Refining a nanobody against a rubrerythrin domain protein

The target is a rubrerythrin diiron-binding domain-containing protein from Nitrospinota, and the sequence used here may represent just one domain. The site is a helical surface where hydrophobic side chains lie among lysines and glutamates.

Target sequence: MVVTNSELLELSIKIEREGQRFYSQLAKHVDDEKVGEFLKLMVKEEAAHEIHFKKLLETECDCGWENDEDLKRLVKENFQTDIFPPLEEILSQLPRFEGLEKAFDFAIEAENVAVEFYRILGKACTNFELKTNILLLEKAEMEHCKVVGTLKKRVLENLS

The binder, a 120-residue nanobody, starts as: QVQLQESGGGLVQPGGSLRLSCTASESILNILAMGWYRQISGKERELVARIMGMSGVTDYSDSVKGRFTITRDNTKNTVYLQMNSLKRGDTAVYYCNAIVFKGDDLVDIWGQGTQVTVSS

The two are predicted to dock like this:
């Protein structure tokens, strides 16, 4: 398997689009106004990340990632399918409490996979400015993990 | 814990401009979000503008889009609200807000409030 800079940028774009779609849909399923505000804010953040990666793809960036063995393994192990869960399927198969609990848990896992992906992209990156930007993206996704965990608690406590 | 120091505000004519500032006691990169809410007399406190501490992504209420701009200066741990094309309906007490983690919870930290009055 060959992993190119363009393929990794396209995967990055896909990850950000998945998050946007997932959190937009999740916001429609929660009644708490504060939770809804944060989910929509996360959508905006991921949209900004997507635009950044699209610009890199258009410039034919030499990002230094080609044939990196850790990236090959990460892609093979974690990105054969979408990393954000199919929200409507989860919610249709379970009672409301259990469905939302599972949706939030899978979202946290998806954010953790994105964190690992960006951490390895940043470590492998040979362009200093790009490396710095990718490491900031890693931190943003780590913050998303914490926010989603907090939102999970709040939503579930209000249902019990 | 984060403390907020607000400045700015005052009396201005319709069409005028003001700039509010809010300085945090710690790095705004470690604060989830900072922004401004306002309370128009007789109404509930409402969001005006917000900026994420790490990403710098902004959010605005529809009533101020295109007229107000939120920015930050990371070296001074300060956010600014530039308010242009002010209208009499913008008269309110404006509160700086920061959202921080306290353990596993998100909590709001509020400034003391700054009066903005738009009057001829």
């Amino acid at each position: 398997m060959v992993v190119t800079n363009s393929e990794l940028l396209e995967l990055s774009i896909k990850i950000e689009r998945e998050g946007q779609r997932f959190y937009s849909q999740l916001a429609k399923h929660v009644d708490d106004e504060k939770v809804g505000e944060f989910l929509k804010l996360m959508v905006k953040e991921e949209a900004a990340h997507e635009i950044h990666f699209k610009k890199l793809l258009e410039t034919e960036c030499d990002c230094g990632w080609e044939n990196d063995e850790d990236l090959k393994r990460l892609v093979k192990e974690n990105f054969q399918t979408d990393i954000f869960p199919p929200l409507e399927e989860i919610l249709s198969q379970l009672p409301r409490f259990e469905g939302l609990e599972k949706a939030f848990d899978f979202a946290i896992e998806a954010e953790n996979v994105a964190v690992e992906f960006y951490r390895i992209l940043g470590k492998a990156c040979t362009n200093f400015e790009l490396k710095t930007n990718i490491l900031l993206l890693e931190k943003a996704e780590m913050e998303h993990c914490k926010v989603v965990g907090t939102l999970k608690k709040r939503v579930l406590e209000n249902l019990s | 814990q984060v403390q907020l120091q607000e400045s700015g505000g005052g009396l201005v004519q319709p069409g005028g401009s003001l700039r509010l500032s809010c300085t945090a006691s710690e790095s705004i990169l470690n604060i989830l979000a900072m922004g401004w809410y306002r309370q128009i007399s007789g109404k509930e406190r409402e969001l005006v503008a917000r900026i994420m501490g790490m990403s710098g992504v902004t959010d605005y209420s529809d009533s101020v889009k295109g007229r107000f701009t939120i920015t930050r200066d990371n070296t001074k741990n300060t956010v600014y609200l530039q308010m242009n094309s002010l209208k009499r309906g913008d008269t309110a007490v404006y509160y700086c807000n920061a959202i921080v983690f306290k353990g596993d919870d998100l909590v709001d930290i509020w400034g003391q409030g700054t009066q903005v009055t738009v009057s001829s």

All structures and outcomes described here come from computation rather than measurement. Residues are numbered sequentially along each chain, not by an antibody scheme.

At the outset, the binder's CDR1 touches target F38, E143 and V147. CDR2 lies against target E37, L41, K44, E45 and K139, while CDR3 meets target K34, F38 and the stretch from K146 to K153. Each mutant is made from the current lead, the best design so far, and compared with it.

The first mutant carries G53S in CDR2, where the glycine has no steady contact with the target. With this replacement, the starting design is predicted to remain the better binder. The mutant cannot be placed confidently on the target, so contacts do not explain the result.

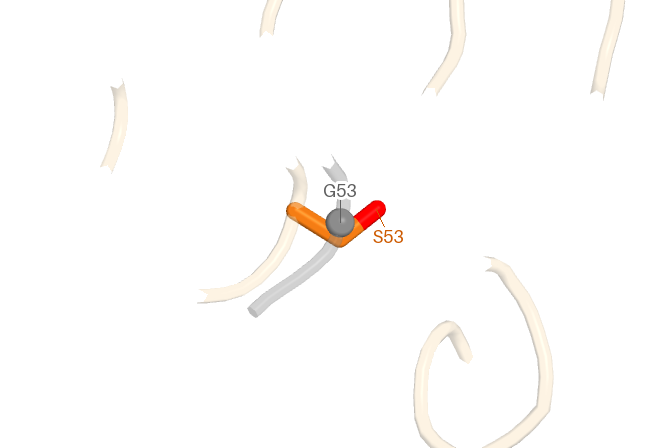
G53S is shown with no target residue near enough to draw, in the close-up colours of gray for the old side chain, orange for the new and blue for the target. Here and below, any dashes link polar atoms that lie close in one sampled model; the text follows the consensus of the predictions, so the two can differ.

L106F changes a CDR3 leucine that rests against target F38 and T150. With phenylalanine present, the binder's hold is predicted to tighten, and this mutant becomes the current lead. The ring keeps both partners and adds target V147 and L151, although binder M52 loses touch with target E45. The larger side chain probably covers this hydrophobic patch more fully.

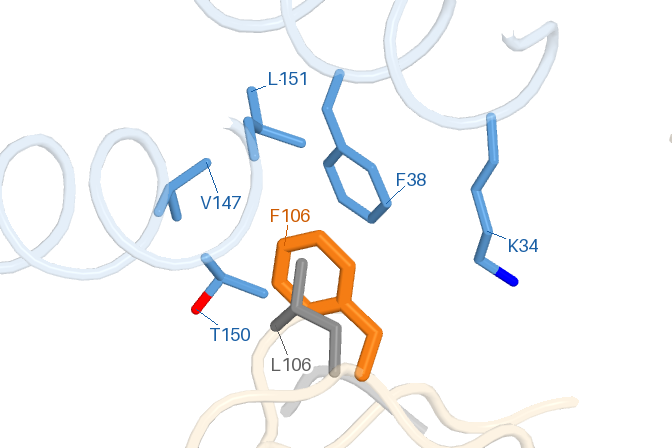
L106F with target K34, F38, V147, T150 and L151.

D59E lengthens a CDR2 aspartate that touches target L41 and forms a salt bridge with target K44. The replacement is predicted to be detrimental to binding and is dropped. Glutamate preserves the bridge but loses the leucine contact, while binder M52 regains target E45. Since the charge is unchanged, the shorter side chain apparently fits better.

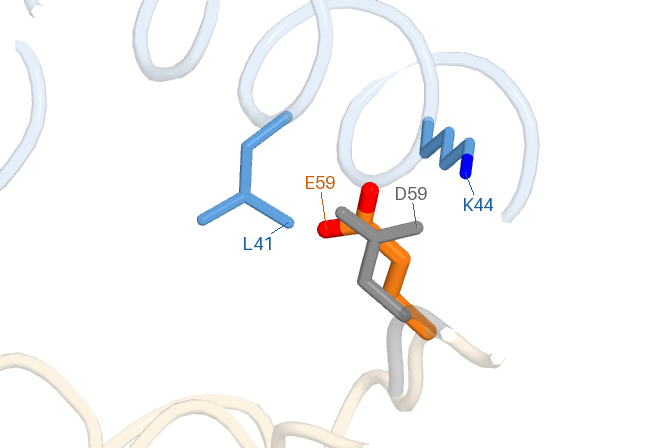
D59E with target L41 and K44.

F106I replaces the ring lying on target F38, V147, T150 and L151. If it is made, the current lead is expected to be by far the better binder. No reliable binding arrangement emerges. Isoleucine branches close to the backbone and probably cannot reproduce the reach and flat face of phenylalanine.

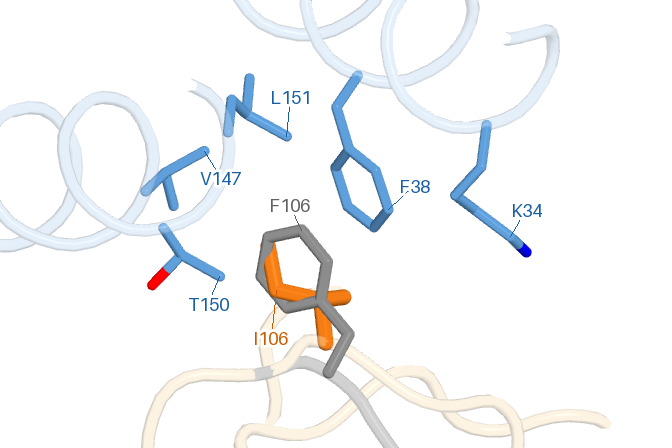
F106I with target K34, F38, V147, T150 and L151.

The next mutant combines I99N and F106W in CDR3, where both old residues touch target F38. With this pair, the predicted hold loosens greatly, and neither is kept. The complex is uncertain. Asparagine may bury a polar group, or tryptophan may be too bulky, but the effects cannot be separated.

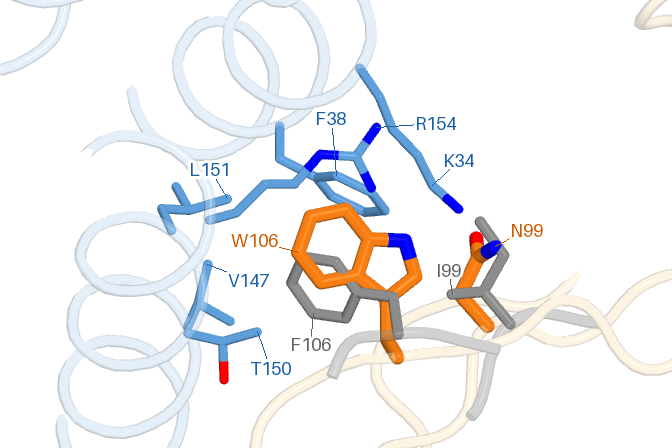
I99N and F106W with target K34, F38, V147, T150, L151 and R154.

M54D puts an acid in place of the CDR2 methionine that leans on target K139. It is predicted to be highly detrimental and is discarded. The model leaves the binder's position unresolved. Although a neighbouring lysine might seem inviting, aspartate gives up nonpolar surface and may be repelled by target E143.

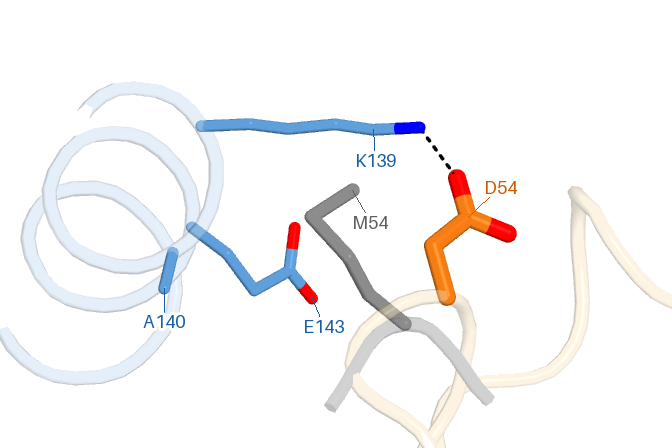
M54D with target K139, A140 and E143.

M54W exchanges that same methionine, beside target K139, for a large aromatic residue. The current lead is predicted to stay the better binder. Tryptophan adds target A140, and gains elsewhere include a salt bridge from binder D105 to target R154. However, binder L32 loses target E143 and V147, suggesting that the bulky ring shifts the interface at a net cost.

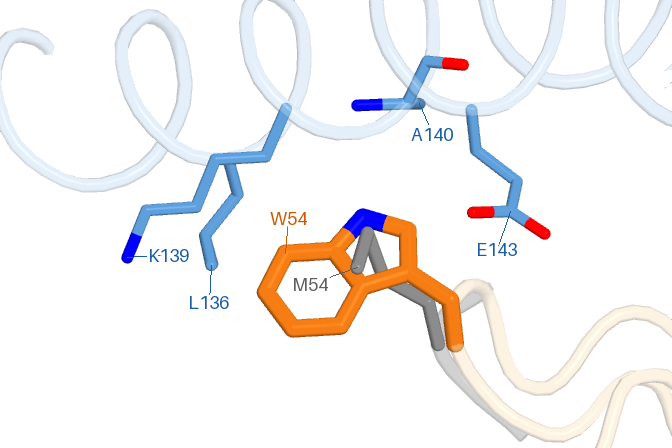
M54W with target L136, K139, A140 and E143.

S55G and V57I arrive together in CDR2. The serine hydrogen-bonds to target E45, and the valine contacts target K44 and E45. With both replacements present, the hold is expected to loosen sharply, so the current lead stands. No dependable complex is obtained. Loss of the hydroxyl is a plausible cause, but so is crowding by isoleucine.

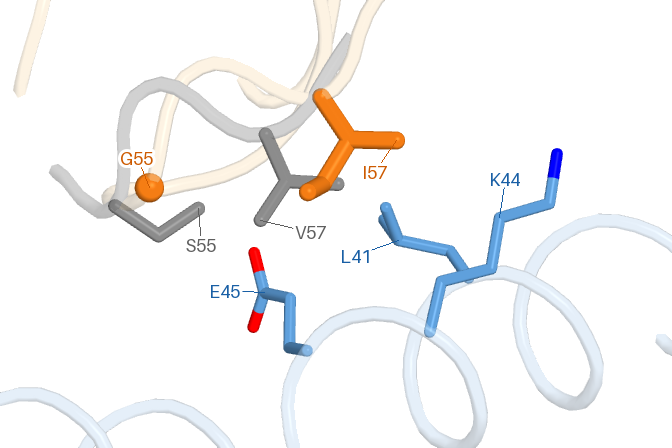
S55G and V57I with target L41, K44 and E45.

S55P also removes the hydroxyl bonded to target E45, and comes with D104E, at a CDR3 aspartate that only grazes target T150 and K153. The pair is predicted to harm binding severely and is set aside. Its contacts cannot be assigned with confidence. Proline may distort CDR2, though the longer acid could also contribute.

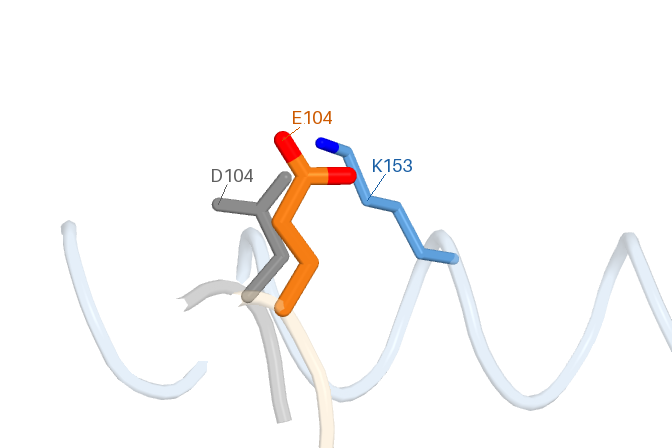
D104E with target K153.

M52R alters a CDR2 methionine that now touches only target L41. With this replacement, the mutant is predicted to outperform the current lead and takes its place. Arginine lies against target F38 and L41 and forms salt bridges with target E45 and E143. Elsewhere, binder M54 gains target E143 and binder L32 loses target V147. Arginine seems to suit this mixed surface because its stem can pack while its charged tip links acids far apart in sequence.

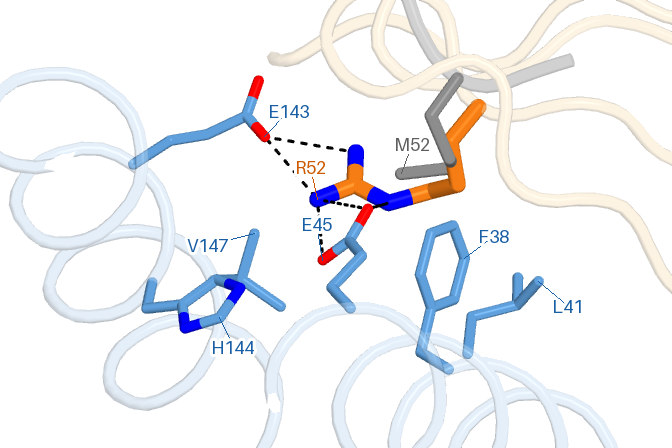
M52R with target F38, L41, E45, E143, H144 and V147.

M54L and F101I change the methionine touching target K139, A140 and E143 and a CDR3 ring touching target K146 and V147. Together they are predicted to tighten the hold, and both are carried forward. Each new residue keeps its predecessor's partners, while binder L32 recovers target V147 and binder F106 reaches target R154. Compact hydrophobic side chains may let the loops settle better, but neither replacement can be credited alone.

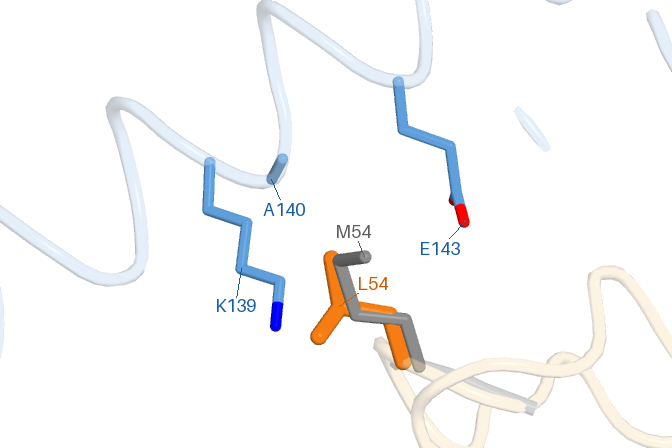
M54L with target K139, A140 and E143.

I101L and F106D follow in CDR3. The isoleucine contacts target K146 and V147, and the phenylalanine contacts target K34, F38, T150, L151 and R154. The combination is expected to be strongly detrimental and is rejected. It yields no trustworthy placement. A charge on the hydrophobic patch is the likelier cause, although the leucine is not tested separately.

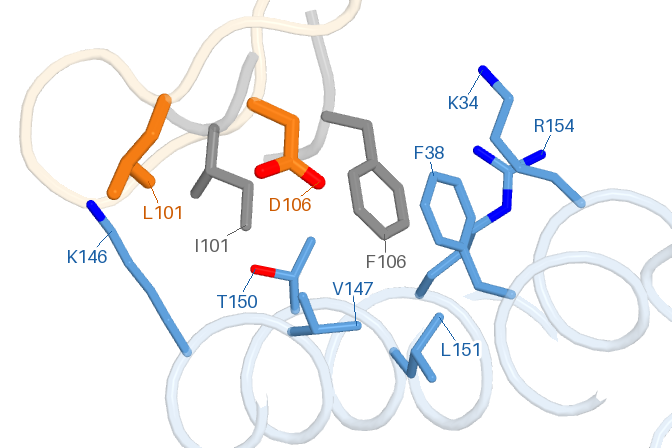
I101L and F106D, superimposed on the earlier design's pose, with target K34, F38, K146, V147, T150, L151 and R154.

S55R and D104M replace the serine bonded to target E45 and the aspartate resting on target K153. If both are made, the current lead is predicted to remain much the better binder. How the mutant would sit is unclear. Arginine could in principle pair with the glutamate, but it may lack room near binder R52, and the methionine's share is unknown.

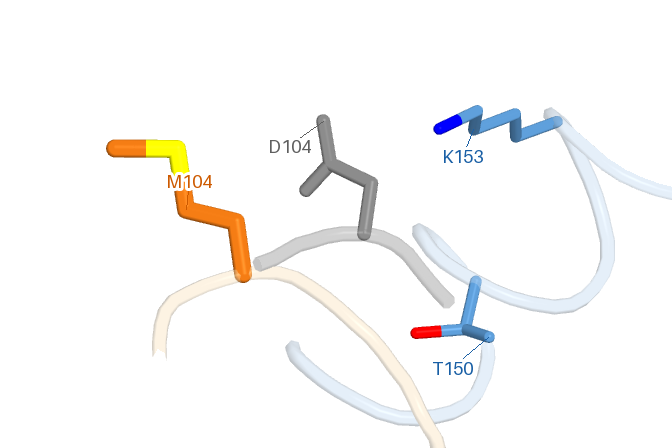
D104M, superimposed on the earlier design's pose, with target T150 and K153.

I99V and D104G shorten CDR3 residues that touch target F38 and K153, respectively. With both present, the predicted hold tightens, and this mutant becomes the current lead. Valine retains target F38, glycine just brushes target T150 and K153, and neighbouring binder G103 gains a backbone hydrogen bond to that lysine. Binder R50 and R52 add packing against target L41 and E45, respectively, while binder F106 leaves target F38. A trimmer, more flexible loop may seat itself better, though the contributions are not isolated.

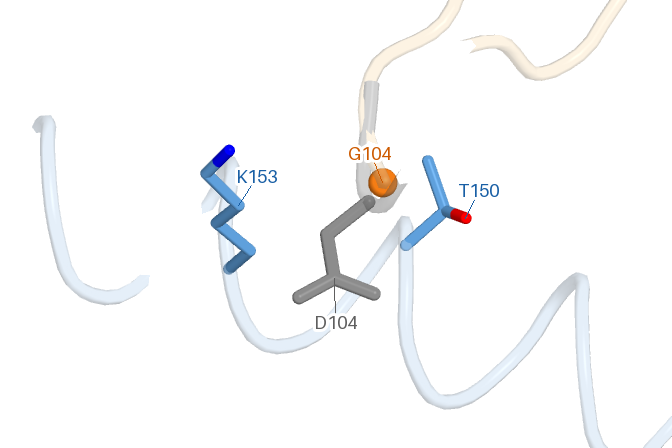
D104G with target T150 and K153.

L54M and I101N change the leucine against target K139, A140 and E143 and the isoleucine against target K146, V147 and T150. The pair is predicted to impair binding and is not adopted. Methionine keeps the same partners, whereas asparagine trades its position's packing for a hydrogen bond to target T150. Binder G103 loses its hydrogen bond, and binder F106 exchanges target R154 for F38. The new polar contact probably fails to repay these losses, although methionine may share responsibility.

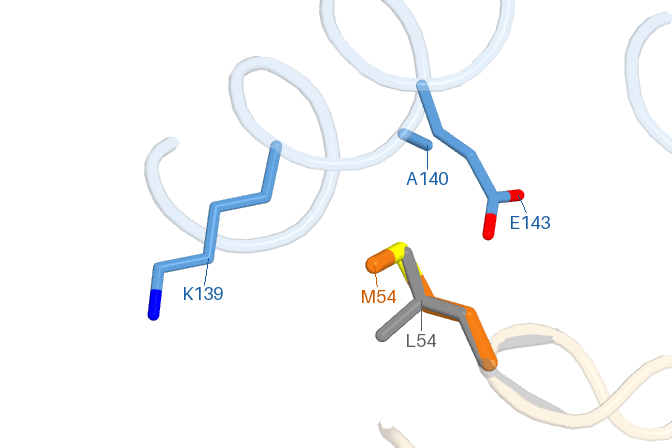
L54M with target K139, A140 and E143.

R52M and S55N replace the arginine bridging target E45 and E143 and the serine bonded to target E45. With these changes, the current lead is expected to remain the better binder by a wide margin. Asparagine preserves the hydrogen bond and methionine still touches target F38 and L41, but the salt bridges disappear, and binder A33 loses target F38. The missing bridges probably matter, given the earlier result for M52R alone, but asparagine may carry its own cost.

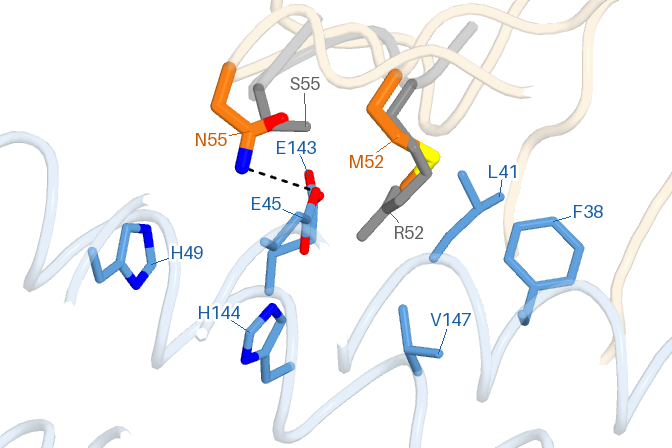
R52M and S55N with target F38, L41, E45, H49, E143, H144 and V147.

The best design overall carries M52R, M54L, I99V, F101I, D104G and L106F. It is predicted to bind far better than the starting nanobody, and its interface is modelled with confidence.

Final sequence: QVQLQESGGGLVQPGGSLRLSCTASESILNILAMGWYRQISGKERELVARIRGLSGVTDYSDSVKGRFTITRDNTKNTVYLQMNSLKRGDTAVYYCNAVVIKGGDFVDIWGQGTQVTVSS

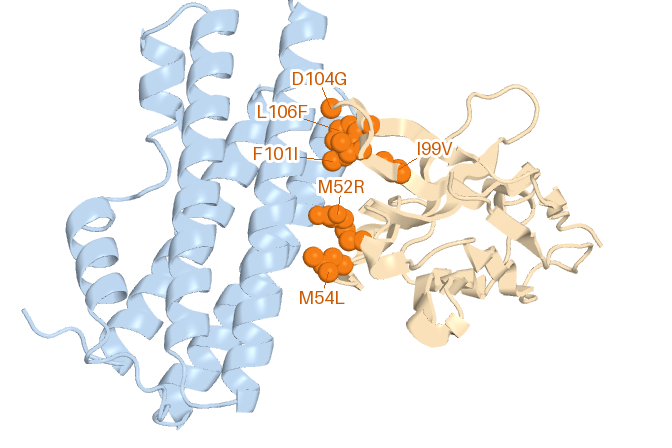
The whole final complex, with the target in pale blue, the binder in pale orange and side chains that differ from the start as orange spheres.

Against this target, the predictions favor well-fitted hydrophobic contacts combined with complementary charges. The clearest preferences are arginine at binder position 52, joining target E45 and E143, and phenylalanine at 106, over target T150 and L151. Moderately sized aliphatic residues suit binder positions 54, 99 and 101, and glycine suits 104, although these choices rest on paired replacements. Around them, binder S55 hydrogen-bonds to target E45, and binder R50, D59 and D108 pair with target E37, K44 and K34, respectively.

In the binder, the predictions disfavor serine at 53, aspartate or tryptophan at 54, glutamate at 59 and isoleucine at 106. With less certainty, because the changes come in pairs, they also argue against replacing S55, putting tryptophan at 106 or making positions 99, 101 or 106 polar.